# Shaping a nanobody against thioredoxin

The target is a thioredoxin from Bacillota, a small protein that reduces disulfide bonds in other proteins. The site lies beside its catalytic cysteines and combines an exposed tryptophan, an acidic stretch and a largely hydrophobic loop.

Target sequence: MIKIYNKDTNFEEEIKEGKVIVDFFATWCGPCRMISNVLEEISKEQEDIKILKIDVDEYDELAYKFQVMSIPTLVFYKDGKIINKKVGFCNKKELLGYFN

Starting nanobody: QVQLQESGGGLVQAGGSLRLSCAASGRISSINRMGWYRQAPGKEREFVATIYRYGLTYYADSVKGRFTISRDNAKNTVYLQMNSLKPEDTAVYYCAARDRWSSGGGPGVSDIDYWGQGTQVTVSS

Here is the predicted structure of the unmutated complex.
């Protein structure tokens, strides 16, 4: 399931349980669009993975809070804890491996 | 309603450095990112670097590792430190700013709302 972060989103509730990928992106960013395609595939194939997308053109303060200094950046949560962080593009195999 | 004024261009030998500045004035409260584009003779304007209000940055591959963008929020000024300059960096450099209210979050590099007049950078071999 893919969700777009907005003003009504409770971030803590979204990352509280299970496997969550937080994707910091911008619509004009080419590598970000490539990651988005990979995330779409994952959301259809892996029922246990939630994806939360955060547009840094709207929420750069939140990106700063997470020490995101470039895009794309993926933050990997498991049961409410950050277990990995990836800057830049990665393919589906690499991406799923960050949960292991 | 936003004015951008560049400075710092000039002539430099290959391997040298220049620092560009861009001061923003006017109704700047809605500007969420600023950056630099460049245009060489006979070529289209291309993206160089951008910085968000809170410091997130993004660079074109051709300048990554050589150029650094930074900002001073108190002065509403963005800087481009250009090191290890090459003849292919020769261009007119334009300051650019995006208003967060433009197009409601539309796609692509055409989201730039304000442009400066440009400053010439010439890198001689």
């Amino acid at each position: 399931m893919i969700k777009i972060y907005n003003k009504d989103t409770n971030f803590e509730e979204e990352i509280k349980e299970g496997k969550v990928i937080v994707d910091f992106f911008a619509t004009w960013c080419g590598p970000c669009r490539m990651i988005s395609n990979v995330l779409e595939e994952i959301s259809k194939e892996q029922e246990d993975i939630k994806i939360l997308k955060i547009d840094v053109d709207e929420y750069d303060e939140l990106a700063y809070k997470f020490q995101v200094m470039s895009i794309p950046t993926l933050v990997f949560y498991k049961d409410g804890k950050i277990i990995n962080k990836k800057v830049g593009f990665c393919n589906k195999k690499e991406l799923l491996g960050y949960f292991n | 309603q936003v004015q951008l004024q560049e400075s710092g261009g000039g002539l430099v030998q290959a391997g040298g450095s220049l620092r560009l500045s861009c001061a923003a004035s006017g109704r700047i409260s809605s500007i969420n990112r600023m950056g630099w584009y460049r245009q060489a003779p006979g070529k289209e304007r291309e993206f160089v670097a951008t910085i968000y209000r809170y410091g997130l940055t993004y660079y074109a591959d051709s300048v990554k590792g050589r150029f650094t963008i930074s900002r001073d929020n108190a002065k509403n000024t963005v800087y481009l430190q250009m090191n290890s300059l090459k003849p292919e960096d020769t261009a007119v450099y334009y300051c650019a700013a995006r208003d967060r209210w433009s197009s409601g979050g539309g796609p692509g590099v055409s989201d730039i709302d304000y442009w400066g007049q440009g400053t010439q950078v010439t890198v001689s071999s």

Both chains are numbered sequentially, without an antibody numbering scheme. Every structure and outcome here is a computed prediction, and none is an experimental measurement.

At the start, the nanobody's CDR2 loop does most of the touching, reaching target W28, the acidic residues D57, D60 and E61, and the loop around M69. From CDR1, binder R33 forms a salt bridge with target D57. Each trial modifies the best design so far, called the incumbent, and all substitutions are in the binder.

## The backbone pairing and the acidic stretch

Trial 1 makes T57->K, where threonine shares a backbone hydrogen bond with target M69. The substitution is predicted to be neutral, and the incumbent stays. Lysine keeps the bond, which needs no side-chain atoms.

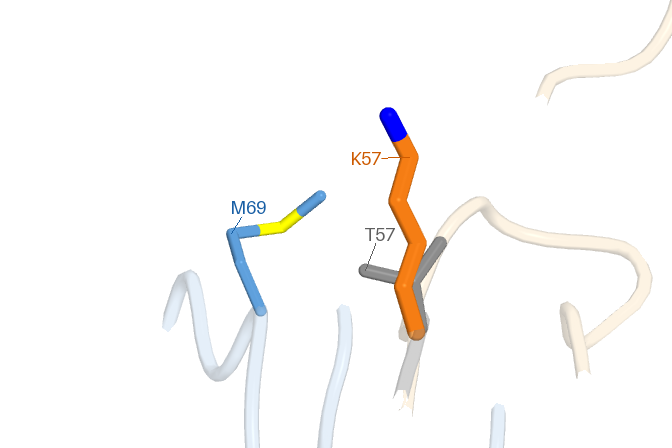
T57->K beside target M69, with the old side chain gray, the new one orange and target residues blue. The close-ups each come from a single predicted structure, whose polar contacts are dashed; the description keeps to bonds found in a majority of the models.

Trial 2 tries N32->L in CDR1, where asparagine hydrogen-bonds to the backbone of target D57. Predicted affinity increases, and L32 is carried forward. Leucine rests against target D57 and D60, suggesting that even acidic residues offer useful surface to a nonpolar side chain.

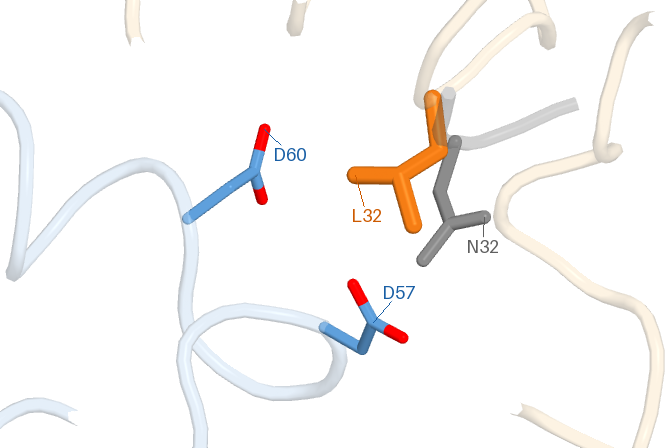
N32->L with target D57 and D60.

Trial 3 makes D99->E at a CDR3 position with no lasting target contact. Predicted affinity is essentially unchanged, so D99 stays. The longer glutamate finds no partner on the target either.

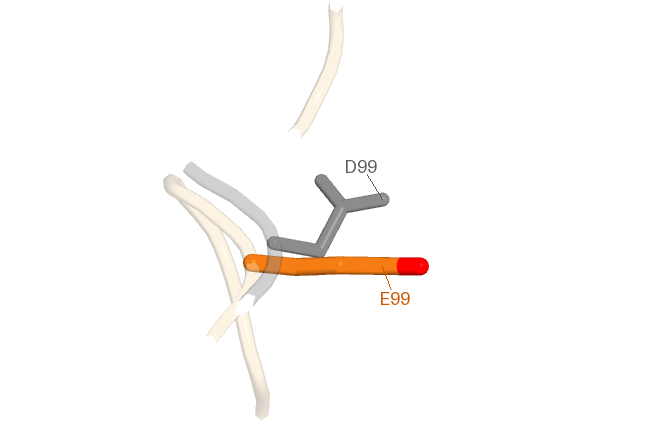
D99->E, with no target residue near enough to draw.

## CDR2 across the helix and hydrophobic loop

In trial 4, Y54->M replaces a ring lying against target D60, E61 and Y64 on a helix. The variant is a poorer predicted binder and is dropped. It cannot be placed reliably, perhaps because flexible methionine lacks the ring's broad, rigid face.

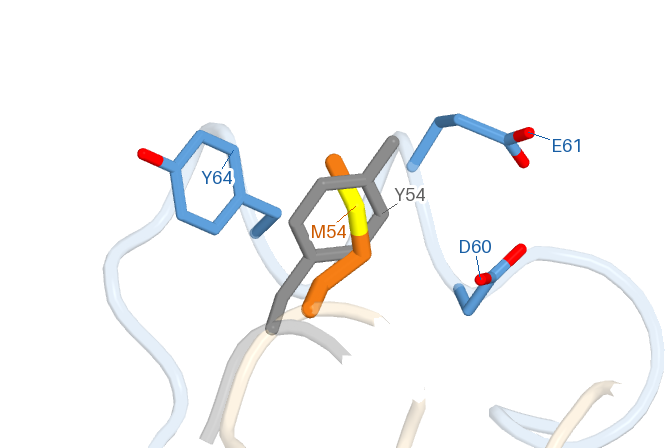
Y54->M with target D60, E61 and Y64.

Trial 5 makes L56->Y, where leucine nestles among target V56, V68, M69, S70 and I71. Predicted affinity decreases. No dependable binding geometry emerges, and tyrosine may be too bulky for this hollow.

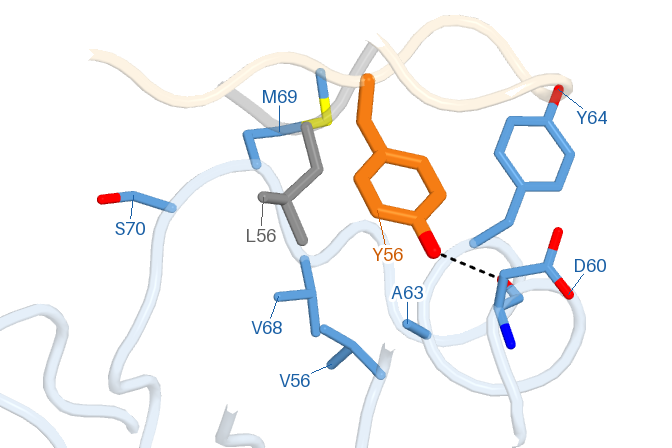
L56->Y among target residues including V56, Y64, V68 and M69.

Trial 6 introduces Y58->I, removing a ring that touches target W28 and the catalytic C29. It scores below the incumbent. Isoleucine contacts target W28 and I71, and binder F47 reaches that tryptophan too, but binder Y52 loses it and binder L56 loses target S70. The ring may help seat its neighbours.

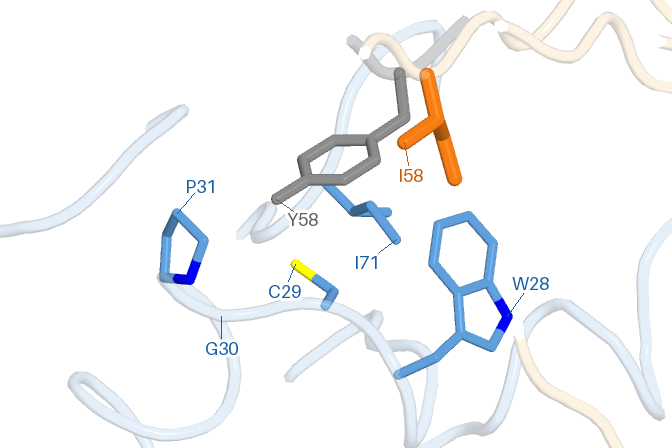
Y58->I with target W28, C29, P31 and I71.

Trial 7 combines L56->H, in the hollow between target V56 and the M69 loop, with R100->N, where arginine only grazes target D60. The pair is predicted to be strongly deleterious. Its placement is uncertain; burying polar histidine is a plausible cost, although neither substitution is tested alone.

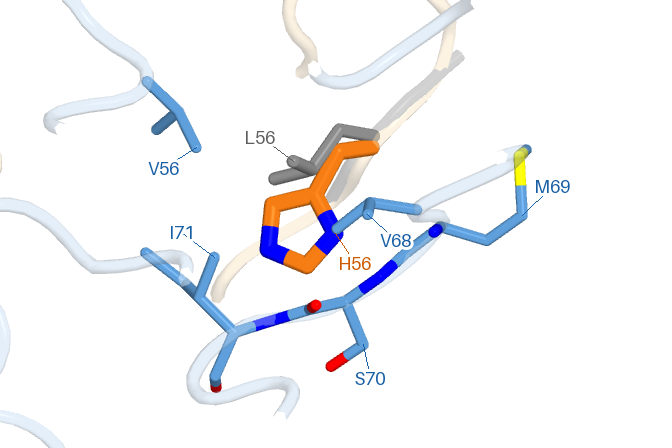
L56->H, laid onto the earlier design's pose, with target V56, M69 and I71.

## CDR1, CDR3 and the exposed tryptophan

Trial 8 makes L32->H, where leucine lies against target D57 and D60. The substitution is predicted to be harmful, so leucine stays. With no trustworthy pose to inspect, a preference for nonpolar contact here is only an inference.

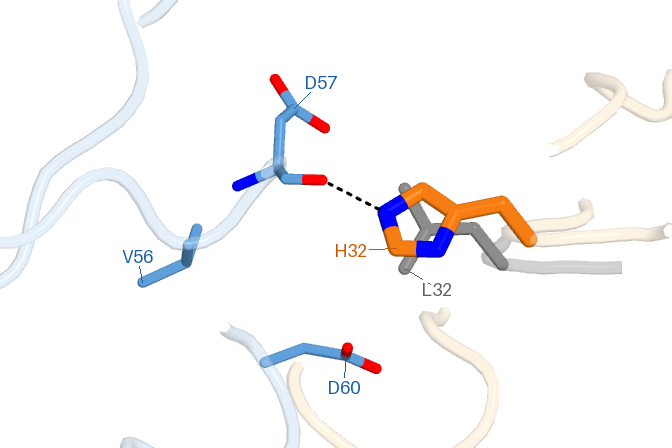
L32->H with target V56, D57 and D60.

Trial 9 pairs W101->R, at a position without steady target contact, with P107->M, where proline touches target W28. Predicted affinity increases, and both join the incumbent. Methionine also touches W28, binder R101 finds no steady partner, and binder R53 loses a salt bridge to target E61. Methionine may fit the tryptophan better, or arginine may complement the acidic surface from afar; their effects cannot be separated.

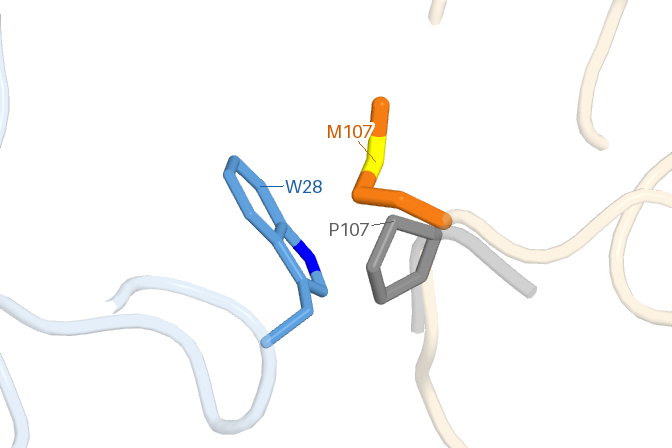
P107->M beside target W28.

## The CDR2 rings and their neighbours

Trial 10 makes Y54->S and Y58->F. The first tyrosine contacts target D60 and Y64, the second target W28 and C29. Predicted affinity decreases sharply. Serine keeps both partners and hydrogen-bonds to target D60, while phenylalanine shifts to target I71. Binder Y52 loses target V56, and the backbone bond to target M69 disappears, suggesting that together the changes unseat CDR2.

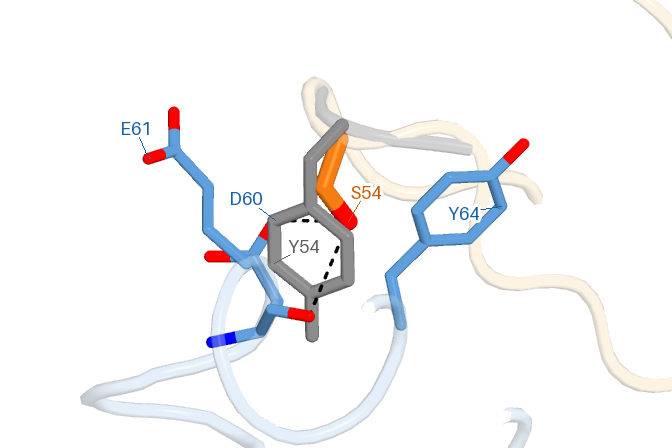
Y54->S with target D60, E61 and Y64, the old binder laid onto the new pose.

Trial 11 combines T57->N, at the backbone bond to target M69, with D99->E, where aspartate has no regular target partner. The result is a better predicted binder, and both are kept. The bond persists and E99 remains unengaged, while binder Y54 loses target D60 and binder L56 loses target S70. The earlier neutrality of D99->E hints that asparagine matters, but the contacts do not explain the gain.

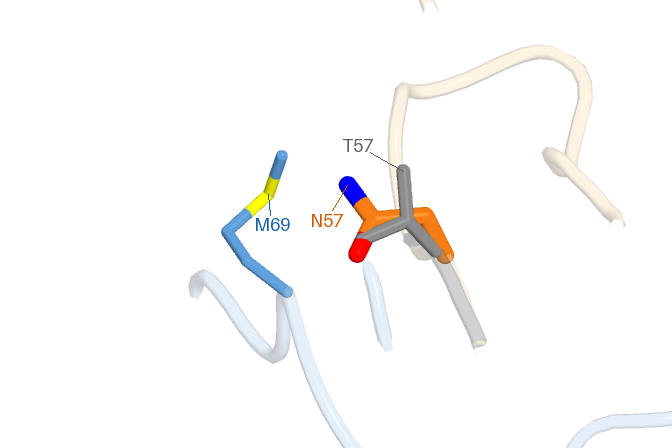
T57->N beside target M69.

Trial 12 tries L32->F, enlarging the side chain that meets target D57 and D60. It scores below the incumbent. Phenylalanine keeps both contacts, and binder Y54 regains target D60. Since leucine also outranks asparagine and histidine, the position seems to favor a medium-sized aliphatic group.

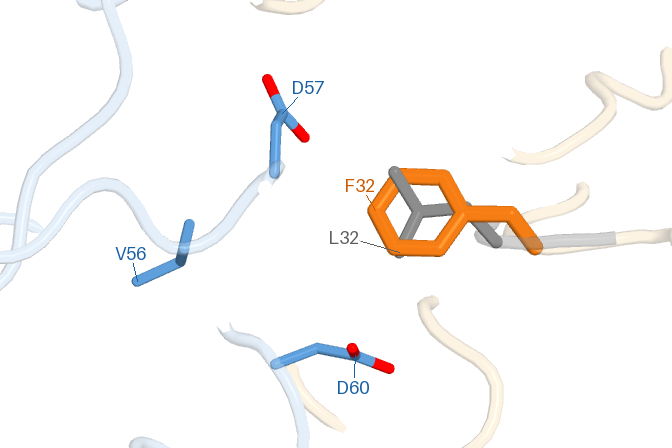
L32->F with target V56, D57 and D60.

## Around target D57 and T27

Trial 13 makes Y52->K, where tyrosine touches target V56 and D57 and hydrogen-bonds to the latter. This is a far poorer predicted binder. Lysine forms a salt bridge with target D57, touches V56 and bonds to its backbone. Binder Y54 trades target E61 for D60, and binder L56 loses target I71. The new polar bonds probably cannot repay losing a ring and partly burying a charge.

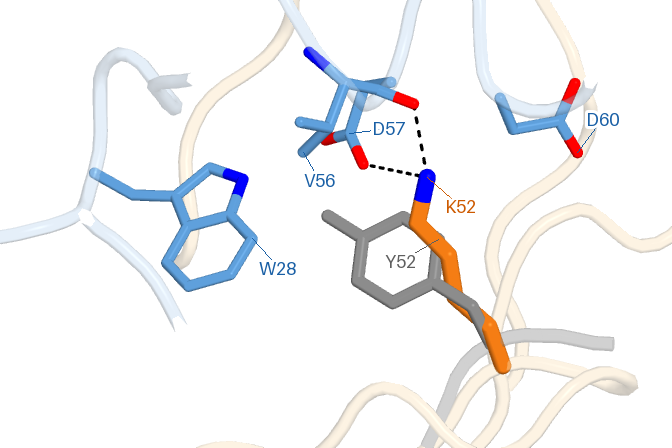
Y52->K with target W28, V56, D57 and D60.

Trial 14 joins Y54->F, where tyrosine meets target E61 and Y64, to G105->L, where the glycine backbone hydrogen-bonds to target T27. Predicted affinity decreases. Phenylalanine keeps its partners and adds target D60, whereas leucine loses the bond and merely brushes target T27 and D57. That lost bond is a possible cause, though the missing hydroxyl could also matter.

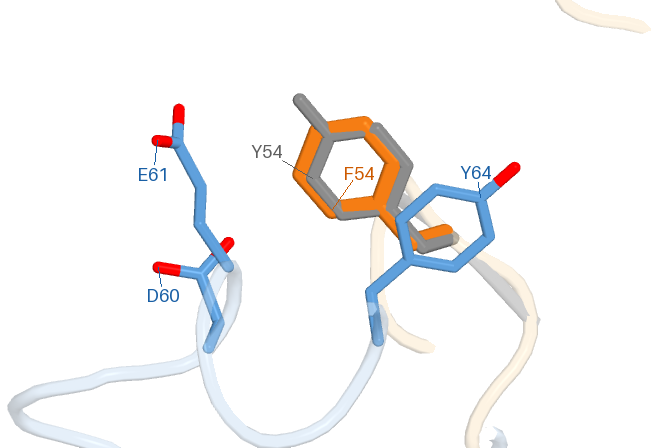
Y54->F with target D60, E61 and Y64.

Trial 15 couples Y52->R, at the ring against target V56 and D57, with G55->A, where glycine skims target M69. Together they are predicted to be very harmful, and no reliable pose remains. A charge at binder position 52 may again be costly, or alanine may strain the CDR2 turn.

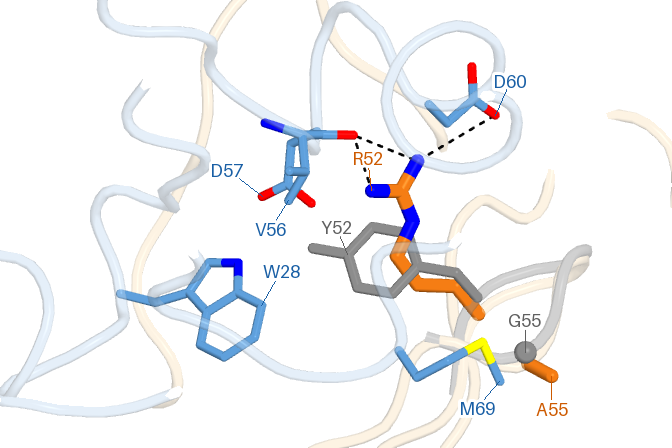
Y52->R and G55->A with target W28, V56, D57 and M69.

Trial 16 makes G105->S alone, at the backbone bond to target T27. The substitution is predicted to be deleterious. Serine instead touches and hydrogen-bonds to target D57, and binder L56 loses target I71. Both replacements of this glycine forfeit the original bond, suggesting that it needs glycine's small size or flexibility.

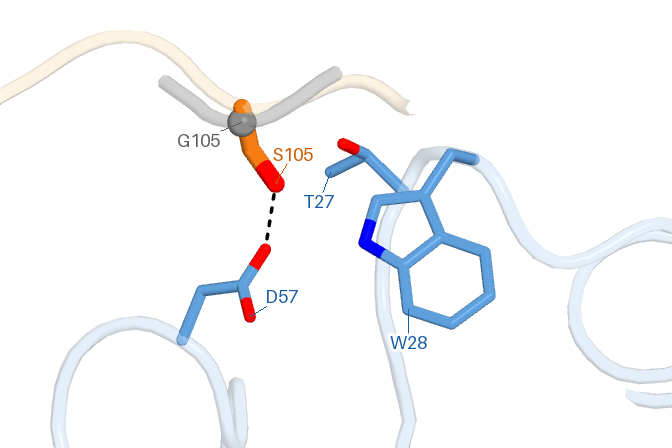
G105->S with target T27, W28 and D57.

Trial 17 tries Y52->F, keeping the ring against target V56 and D57 but removing the hydroxyl bonded to D57. Predicted affinity increases, and F52 is kept. The ring now reaches target W28 too, as does binder R33, and the backbone of binder G104 bonds to target E58. Aromatic packing appears to matter more here than the hydrogen bond.

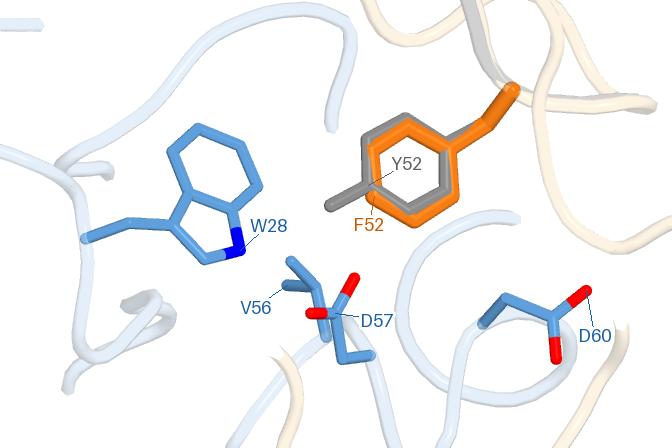
Y52->F with target W28, V56, D57 and D60.

## The whole interface

The best design overall comes from trial 17 and carries N32->L, Y52->F, T57->N, D99->E, W101->R and P107->M. It is a far better predicted binder than the start, with a confidently modelled interface.

Final sequence: QVQLQESGGGLVQAGGSLRLSCAASGRISSILRMGWYRQAPGKEREFVATIFRYGLNYYADSVKGRFTISRDNAKNTVYLQMNSLKPEDTAVYYCAARERRSSGGGMGVSDIDYWGQGTQVTVSS

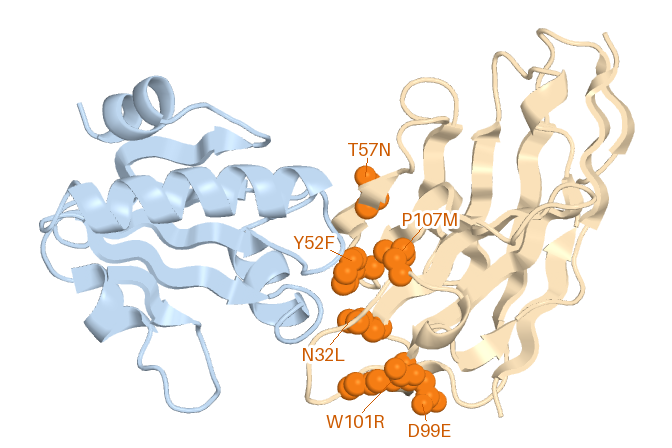
The final complex, with the target pale blue, the binder pale orange and side chains that differ from the start as orange spheres.

The predictions favor a CDR2 built on packing: phenylalanine at 52 against target W28, V56 and D57, tyrosine at 54 on the helix, leucine at 56 in the hydrophobic hollow, and tyrosine at 58 beside target W28 and C29. Binder position 57 holds target M69 through its backbone with every side chain tried.

Around that core, they favor leucine at binder position 32 and glycine at 105, with M107 against the target's tryptophan. Binder R33 and R100 supply salt bridges to target D57 and D60, respectively. The changes to avoid in the binder are positive charge at 52, rings at 32 or 56, loss of the rings at 54 or 58, and a side chain at 105. On this acidic site, a new polar bond does not by itself raise predicted affinity.